Biochemist: How does an antibody grip a surface where exposed hydrophobic side chains lie among charged ones, so that covering the first risks burying the second? That is the problem at this site on an Xcc1710-like domain-containing protein from Pseudomonadota.

The target sequence is: MKFSQDLNQATYKITAQEDQRIRVNNQWQTQSFIITPNALVEHWSVPHIQSLQANDCTTLLAHQPEVVILGTGQRQHFPEPVILKQFIQQNIGVEIMNTAAACRTFNILVGEGRHVVAGIILD

The starting antibody Fv, numbered sequentially along each chain, is: VH: EVQLVQSGAEVKKPGASVKVSCKASGYTFTRYSIHWVRQAPGQGLEWIGGIQPYLGRPFYRRKFQGRVTMTADTSTSTVYMELSSLRSEDTAVYYCARAGLDYYYALDYWGQGTLVTVSS VL: DVQVTQSPSSLSASVGDRVTITCRSSQSFSADLGIDPLSWYLHKPGKAPQLLIYEASNRASGVPDRFSGSGSGTDFTLTISSLQPEDFATYYCQQSVLHKSTFGQGTKVEIK

In silico complex, binder last:
């Protein structure tokens, strides 16, 4: 008989949000992060939307998203077009919104069975 | 002073198309999505879809997919909505509206409306 | 598809009355995070709609204090604490998620 406690494959869910921290399952995140239904990248080196670079978008695309959500901090802010070029070129939908909206949208899309990749900025 | 100014009223026959314009001023055009909402006589408000001008990417209510096309011209700060294969039930006042940055998905400024009448 | 239902469809009230309008969504979009993407609008004949309330309870800029929103999950309420003559209008709630939006059918408020 095979025993495995490590086979508990939890779907990641955002469970709380505050101005400076967001809880994913049972762990608070205090820095920007990437979240998918199956993965959490706890240290996404994008402390605010103005520091977003094209390579950070490549990191999001590496998770093979159906849709990308970019939570831009406390306010919605669109990055320069060149930063988003890869999404446009690959015809991958990118949704840009403030971080609070991104958190609830992530949970909704996961609940619908969508493979969403969210870059969540905590600024 | 945010303003959304729409093109004038249109009279169309069934089966035709209509293209309504919405010219934005008083804010950074590419930072906000523009949505379209209509109201048929005696009816409530009905969301049609919208476009994010920065990406040039529209999104449509499923009911209208295949009949509606939304485009944006960043050089003139103008959004267009084209509705094809018109039917009498498409007679309505069509509004464009801006989604606010701090009110994500809430429509904070509205155009004056464009009456489209579809009659034989 | 989200269904959004308002109640009542119409009402008559006098100036000074407290008016309550309800909005029920077929599903919740708070996603257990305590922020509901529900808005309220005022619409008068021949004029564009006007945003009153966003995120269920926040007044839009320039909206008088007599307008308040409350509720969460699937049940929401717009309250006009003391009806004024200029408040004769049709009121709409709107549920929005990820570029999908549904309006309630509207509530017409008539001044006696």
């Amino acid at each position: 008989m095979k025993f495995s406690q490590d086979l508990n494959q939890a779907t990641y869910k955002i469970t709380a949000q505050e101005d400076q921290r967001i809880r994913v399952n049972n762990q608070w995140q205090t820095q920007s992060f990437i979240i998918t239904p199956n993965a959490l990248v706890e240290h996404w080196s994008v402390p605010h939307i103005q520091s977003l670079q094209a390579n950070d978008c490549t990191t999001l695309l590496a998770h093979q998203p159906e849709v990308v959500i970019l939570g831009t901090g406390q306010r919605q802010h669109f990055p320069e077009p060149v930063i988003l070029k890869q999404f446009i070129q690959q015809n991958i939908g990118v949704e840009i919104m403030n971080t609070a909206a991104a958190c609830r949208t992530f949970n909704i899309l996961v609940g619908e069975g969508r493979h969403v990749v969210a870059g969540i900025i905590l600024d | 002073e945010v303003q959304l100014v729409q093109s004038g009223a249109e009279v169309k026959k069934p089966g035709a198309s209509v293209k309504v314009s919405c010219k934005a001023s008083g804010y950074t055009f590419t930072r906000y999505s523009i949505h379209w909402v209509r109201q048929a006589p005696g009816q409530g408000l009905e969301w049609i879809g919208g476009i994010q001008p920065y990406l040039g990417r529209p999104f449509y209510r499923r009911k209208f997919q295949g009949r509606v096309t939304m485009t944006a011209d960043t050089s003139t700060s103008t959004v267009y909505m084209e509705l094809s294969s018109l039917r009498s039930e498409d007679t309505a006042v069509y509004y464009c509206a801006r989604a606010g940055l701090d009110y994500y998905y809430a429509l904070d400024y509205w155009g004056q409306g464009t009456l489209v009448t579809v009659s034989s | 598809d989200v269904q959004v239902t308002q109640s009542p469809s119409s009402l008559s009230a006098s100036v000074g009355d407290r008016v309550t309008i309800t909005c029920r969504s077929s599903q919740s979009f708070s996603a257990d995070l305590g922020i509901d993407p529900l808005s309220w609008y005022l619409h008068k004949p021949g004029k564009a709609p006007q945003l009153l309330i966003y995120e269920a309870s926040n007044r839009a800029s320039g909206v008088p204090d007599r307008f308040s929103g409350s509720g969460s999950g699937t049940d929401f309420t717009l309250t006009i604490s003391s009806l004024q003559p200029e408040d004769f209008a049709t009121y709409y709630c709107q549920q929005s998620v990820l570029h999908k939006s549904t309006f309630g059918q509207g509530t017409k408020v008539e001044i006696k």

Structural biologist: All the structures and outcomes here come from a prediction model, and real binding may differ. At the start, heavy-chain CDR-H2 covers target F78, P81, L84 and I88, while light-chain CDR-L1 and CDR-L3 gather around the target helix bearing R104 and I108. Salt bridges join heavy-chain R57 to target E95 and light-chain D32 to target K13.

Biochemist: What does heavy-chain Q52→M + Y54→L do?

Structural biologist: It is predicted to be deleterious. Both original residues rest against target F78, and the tyrosine also touches target P81 and L84 and hydrogen-bonds to the backbone of P79 and E80. The mutant cannot be placed reliably, so the cost of losing that ring and hydroxyl is only an inference. The starting design remains the current lead.

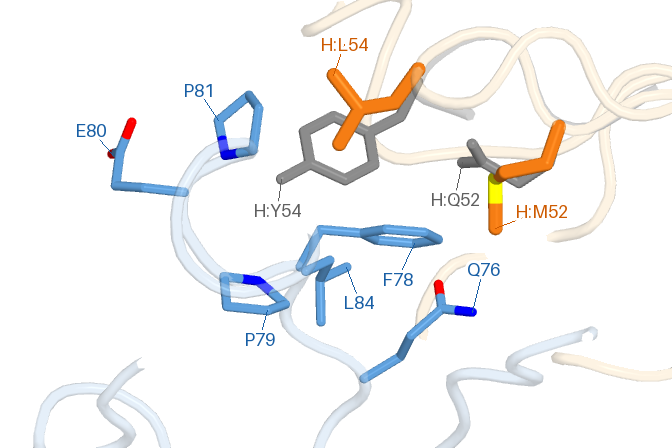
Heavy-chain Q52→M + Y54→L overlaid on the earlier pose near target F78, P79 and P81, with old side chains gray, new ones orange and target residues blue. Each close-up shows one of several predicted models, with close polar atoms joined by dashes; the discussion ignores those that don't recur across predictions.

Biochemist: And heavy-chain Y103→P + light-chain A31→S?

Structural biologist: That is a far better predicted binder and becomes the current lead. The serine stays against target R104 and I108, though the alanine's backbone hydrogen bond to target N107 goes. Heavy-chain R57 gains a hydrogen bond to the target N91 backbone, and light-chain F29 and P37 reach target E112 and I108, respectively. Heavy-chain position 103 makes no lasting contact before or after. Proline may favorably restrict CDR-H3, but neither mutation can be credited alone.

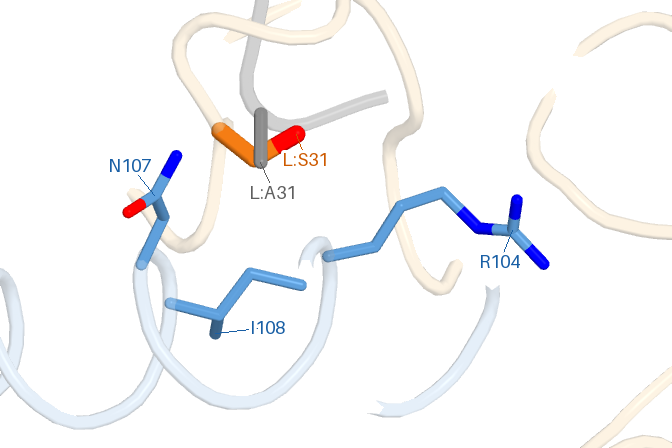
Light-chain A31→S beside target R104, N107 and I108.

Biochemist: What about light-chain S31→D + K100→R?

Structural biologist: The pair is predicted to be strongly deleterious. The aspartate leaves target R104 and I108 to hydrogen-bond with N107. The arginine forms a salt bridge with target E112 but, like the lysine, sits near the positive target R114. Meanwhile, light-chain D32 loses its bridge to target K13, and heavy-chain R57 its bond to target N91. Adjacent aspartates may unsettle CDR-L1.

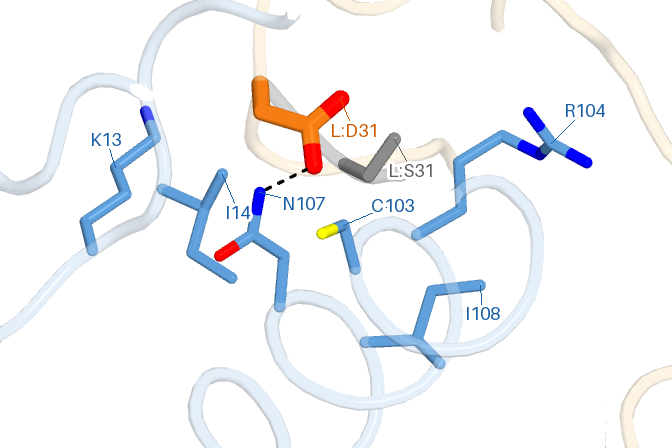
Light-chain S31→D among target K13, R104, N107 and I108.

Biochemist: How does heavy-chain Y104→R + light-chain F29→I fare?

Structural biologist: It is a much poorer predicted binder, with no dependable bound arrangement. In the current lead, the tyrosine hydrogen-bonds to target E95 and lies against M97, while the phenylalanine contacts target E112. Both rings go, and a positive charge near target R104 could add repulsion.

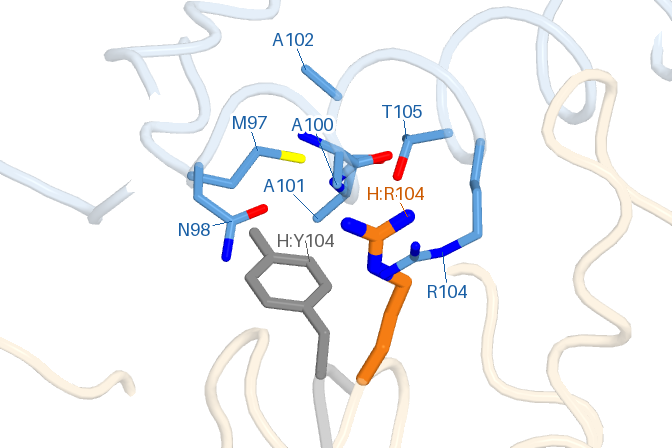
Heavy-chain Y104→R superimposed on the earlier pose, near target M97, A101, R104 and T105.

Biochemist: Take heavy-chain Y54→F + light-chain S30→T.

Structural biologist: This mutant is a poorer predicted binder. Phenylalanine keeps the packing against target F78 and P81 but has no hydroxyl for the target P79 backbone. The threonine gives up only a glancing contact with target I108, so the missing hydrogen bond seems the likelier cause.

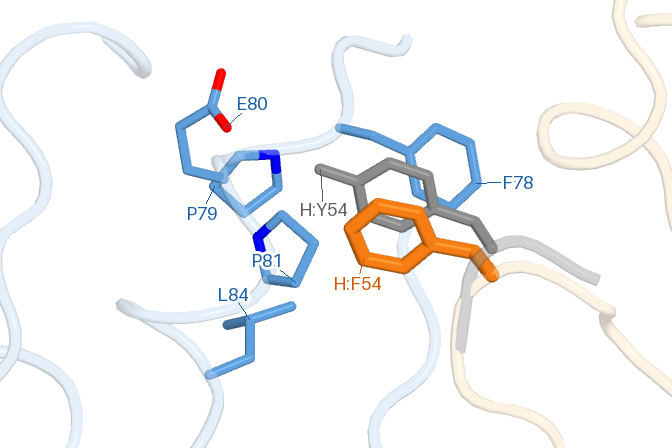
Heavy-chain Y54→F beside target F78, P79 and P81.

Biochemist: What happens with light-chain I35→M + L98→E?

Structural biologist: The predicted effect is strongly deleterious. The isoleucine normally leans on target R104, while the leucine nestles among target V67, E95, T105 and L109, its backbone bonded to target R114. The mutant's placement is uncertain, but a carboxylate in that partly hydrophobic recess, beside another glutamate, would plausibly be costly.

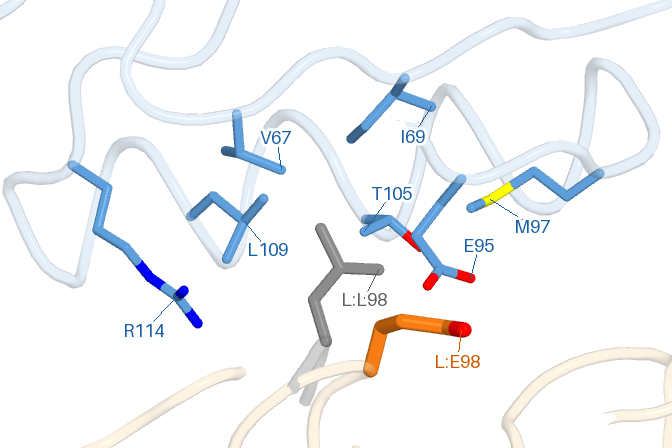
Light-chain L98→E laid over the earlier pose, among target V67, E95, T105, L109 and R114.

Biochemist: And heavy-chain R31→N + light-chain F29→L?

Structural biologist: That is predicted to be neutral, so neither mutation is kept. The asparagine settles against target F78, which the arginine only grazes, while the leucine leaves target E112 and just brushes I108. Heavy-chain Y104 shifts from target M97 to R104 and I108, and heavy-chain L55 and L101 lose target V94 and Q76. The gains and losses appear to cancel.

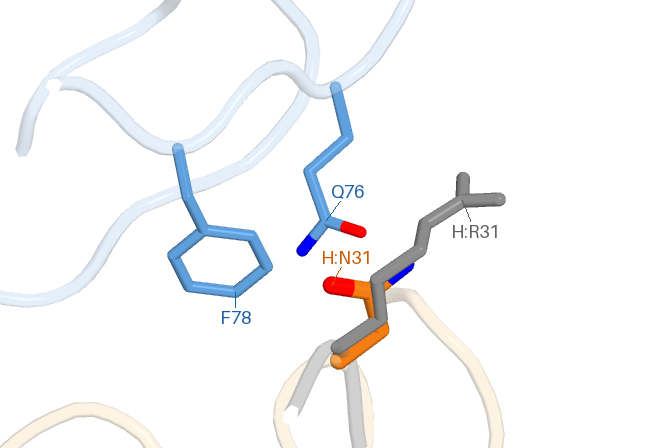
Heavy-chain R31→N near target Q76 and F78.

Biochemist: What comes of heavy-chain L55→Y + light-chain S31→D?

Structural biologist: A far poorer predicted binder. The tyrosine trades the leucine's contact with target V94 for F78, L84 and I96. The aspartate again leaves target R104 and I108 for N107. Both mutants containing it fare badly, which casts suspicion on the aspartate without clearing the tyrosine.

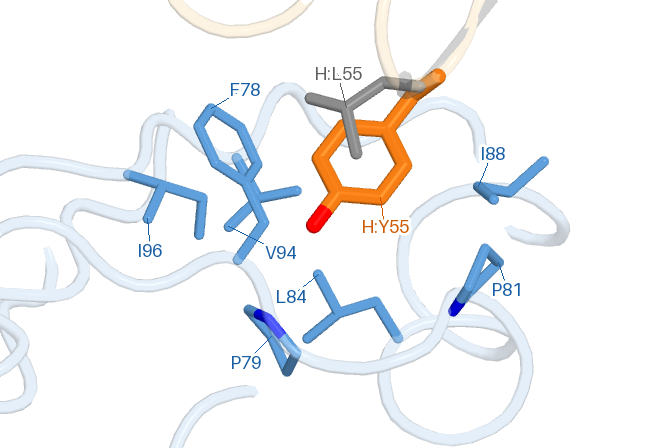
Heavy-chain L55→Y among target F78, L84, V94 and I96.

Biochemist: How about light-chain F29→V + D32→S?

Structural biologist: Together they are predicted to be highly deleterious. Valine only skims target I108 and E112. Serine hydrogen-bonds to target N107 and the I14 backbone, but forfeits the salt bridge to target K13. CDR-H3 also loses contact with target Q76 and M97 while gaining A101. The new bonds apparently cannot repay the lost charge pair and packing.

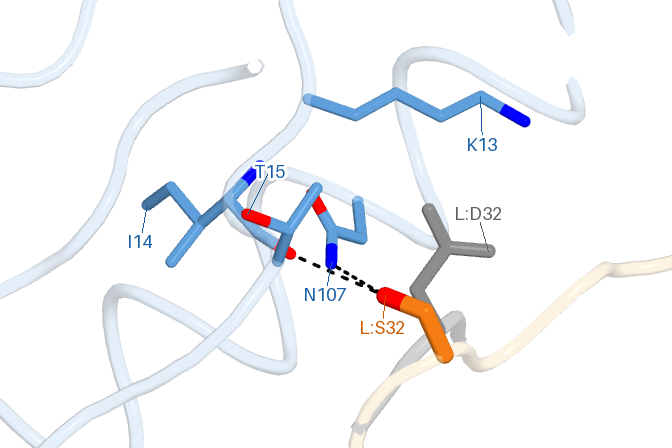
Light-chain D32→S beside target K13, I14 and N107.

Biochemist: And heavy-chain R31→T + Y54→L?

Structural biologist: It is a much poorer predicted binder. The threonine gains packing against target F78, but the leucine retains only F78, losing target P81 and the P79 backbone bond. Heavy-chain Q52 and light-chain H99 also lose packing against target F78 and E95, respectively. Every replacement of this tyrosine accompanies a decline, suggesting that its hydroxyl-bearing ring suits the loop.

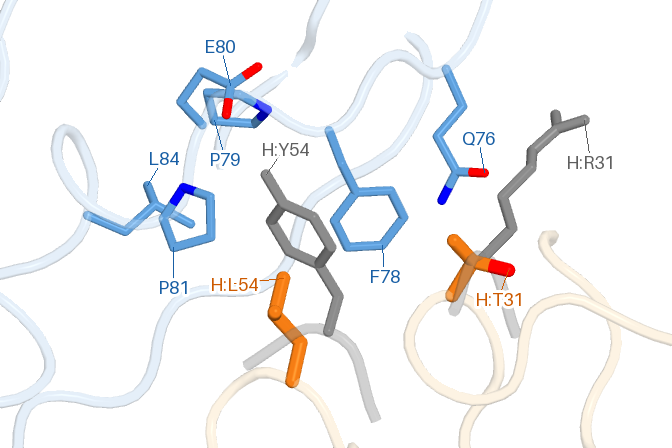
Heavy-chain R31→T + Y54→L near target Q76, F78, P79 and P81.

Biochemist: What does heavy-chain L55→F + L101→Y do?

Structural biologist: It is predicted to be beneficial, and this mutant becomes the current lead. The phenylalanine keeps target V94 and adds L84 and I88, a good chemical match for a nonpolar ring. The tyrosine keeps target Q76 and extends across M97, N98 and A101, a more mixed surface. Nearby, heavy-chain Y104 moves from target M97 to T105 and I108, and light-chain K100 gains a salt bridge to target E112, although heavy-chain Q52 and light-chain P37 lose their packing. Fuller coverage probably explains the gain, with each ring's share unknown.

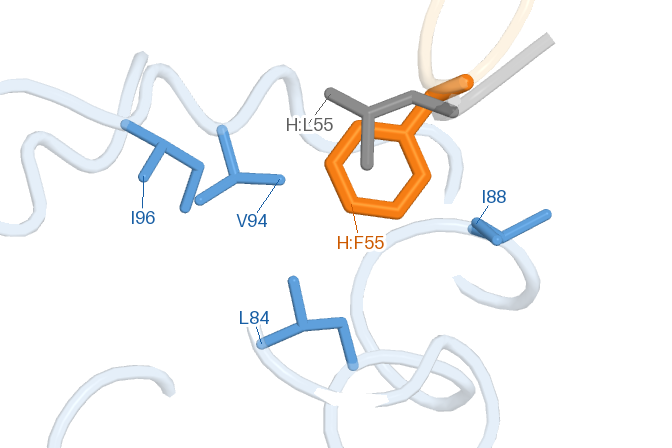
Heavy-chain L55→F among target L84, I88, V94 and I96.

Biochemist: What about light-chain L33→F + L98→Q?

Structural biologist: That gives a far poorer predicted binder, with no trustworthy pose. Light-chain L33 fits among target I14, A16, Q17, C103 and R104, where a ring may be too bulky. Light-chain L98 contacts target E95 and L109. Glutamine there fares badly, as glutamate does, hinting that polarity itself is unwelcome, though neither appears alone.

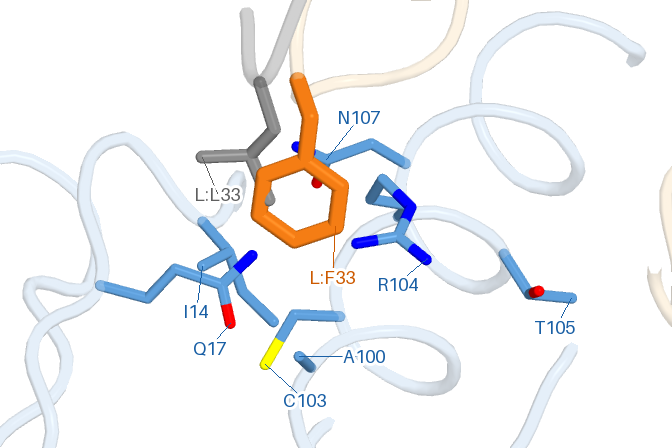
Light-chain L33→F overlaid on the earlier pose, among target I14, Q17, C103 and R104.

Biochemist: Consider heavy-chain F55→I + Y104→P.

Structural biologist: The combination is predicted to be deleterious. Isoleucine holds target V94 but loses L84 and I88, while proline loses target I108 and scarcely reaches T105. Heavy-chain Y101 trades target N98 and A101 for E95, and heavy-chain D102 gains a salt bridge to target R104. These new interactions seem insufficient to replace the aromatic packing.

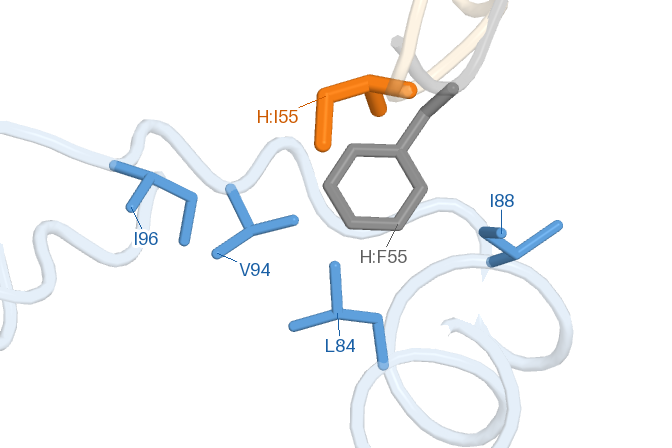
Heavy-chain F55→I near target L84, I88 and V94.

Biochemist: And heavy-chain Y104→P + A106→R?

Structural biologist: Here the prediction is strongly deleterious. Proline again surrenders the packing on target T105 and I108, and heavy-chain Y101 again loses target N98 and A101. New links from heavy-chain D102 to target N98 and R104 do not rescue it. Heavy-chain position 106 has no stable target contact as either residue, so any effect there is presumably indirect.

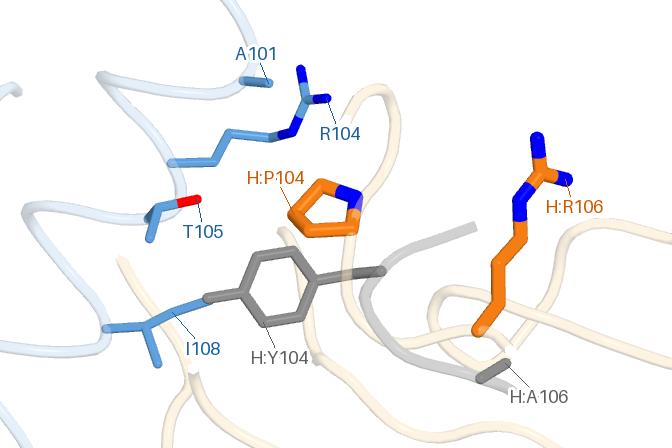
Heavy-chain Y104→P + A106→R with target A101, R104, T105 and I108.

Biochemist: How does heavy-chain A99→G + A106→R compare?

Structural biologist: It is a much poorer predicted binder than the current lead. Neither position steadily touches the target before or after, so direct contacts do not explain this. Heavy-chain Y101 does lose target M97, N98 and A101, suggesting that glycine's flexibility or arginine's bulk and charge reshapes CDR-H3.

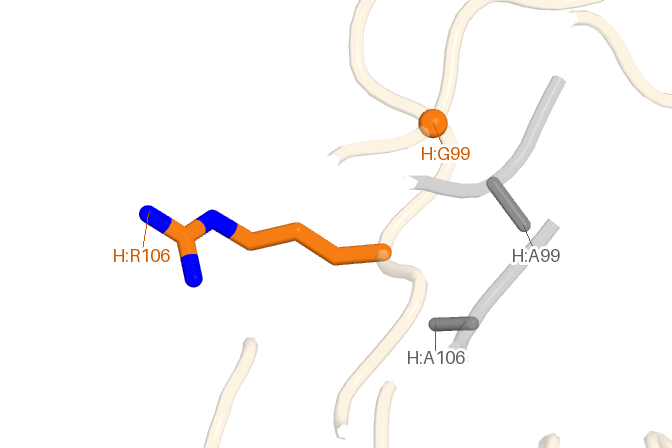
Heavy-chain A99→G + A106→R, with no target residue near enough to be drawn.

Biochemist: What happens with heavy-chain Y101→I + A106→R?

Structural biologist: That pair is predicted to be highly deleterious. Where the tyrosine spans target Q76, M97, N98 and A101, isoleucine merely grazes target Q76, I96 and M97. The arginine still finds no steady target partner, but every mutant carrying it fares badly, so the lost ring may be only part of the cause.

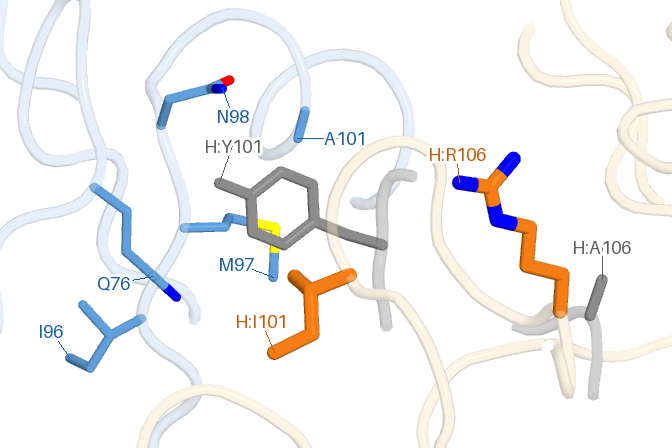
Heavy-chain Y101→I + A106→R with target Q76, M97, N98 and A101.

Biochemist: And heavy-chain Y101→I + Y104→P?

Structural biologist: The result is a far poorer predicted binder. Isoleucine keeps only target Q76, and proline makes faint contact with target T105. Heavy-chain Y105 gains a hydrogen bond to that threonine, and light-chain D32 and P37 pick up target T15 and I108, but this apparently cannot replace both rings.

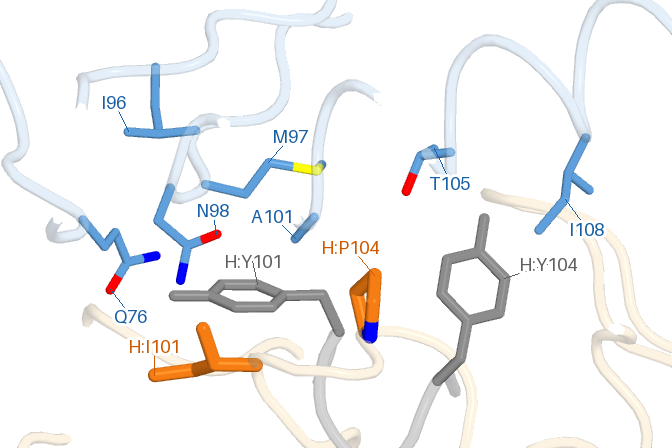
Heavy-chain Y101→I + Y104→P near target Q76, M97, A101, T105 and I108.

Biochemist: Which design comes out best overall?

Structural biologist: The one carrying heavy-chain L55→F + L101→Y + Y103→P and light-chain A31→S. It is a far better predicted binder than the start, and its interface is modelled with confidence.

Its sequence is: VH: EVQLVQSGAEVKKPGASVKVSCKASGYTFTRYSIHWVRQAPGQGLEWIGGIQPYFGRPFYRRKFQGRVTMTADTSTSTVYMELSSLRSEDTAVYYCARAGYDPYYALDYWGQGTLVTVSS VL: DVQVTQSPSSLSASVGDRVTITCRSSQSFSSDLGIDPLSWYLHKPGKAPQLLIYEASNRASGVPDRFSGSGSGTDFTLTISSLQPEDFATYYCQQSVLHKSTFGQGTKVEIK

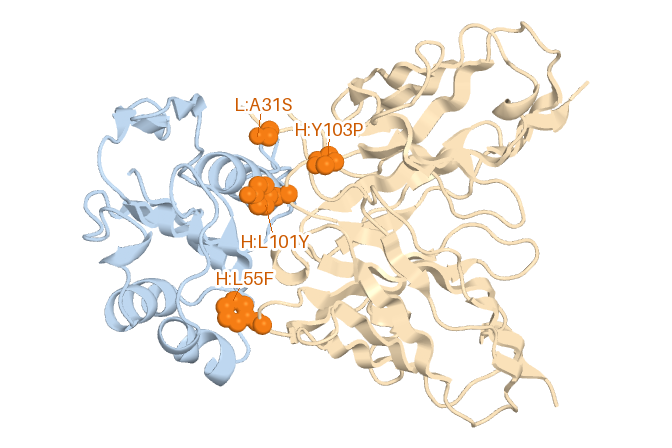
The whole final complex, with the target pale blue, the binder pale orange and side chains that differ from the start as orange spheres.

Biochemist: So what does this target want from a binder?

Structural biologist: Because the mutations come in pairs, preferences at single positions are inferences. The predictions favor broad aromatic coverage from the heavy chain. Heavy-chain Y54 lies on target F78 and bonds to the P79 backbone, heavy-chain F55 covers target L84, I88 and V94, heavy-chain Y101 spans target Q76, M97, N98 and A101, and heavy-chain Y104 meets target T105 and I108. Heavy-chain P103 may support the loop between those last two tyrosines.

From the light chain, they favor snug aliphatic groups bordered by matched charges. That means leucines at light-chain 33 and 98, a small uncharged residue at light-chain 31, and light-chain D32 and K100 available to pair with target K13 and E112. Some variation looks tolerable at heavy-chain 31 and light-chain 29, although mutants with beta-branched residues there fare poorly.

The predictions disfavor trading those heavy-chain rings for smaller side chains, placing aspartate at light-chain 31, or making light-chain 98 polar. They also disfavor arginine at heavy-chain 106, a position that may matter for loop shape even without touching the target.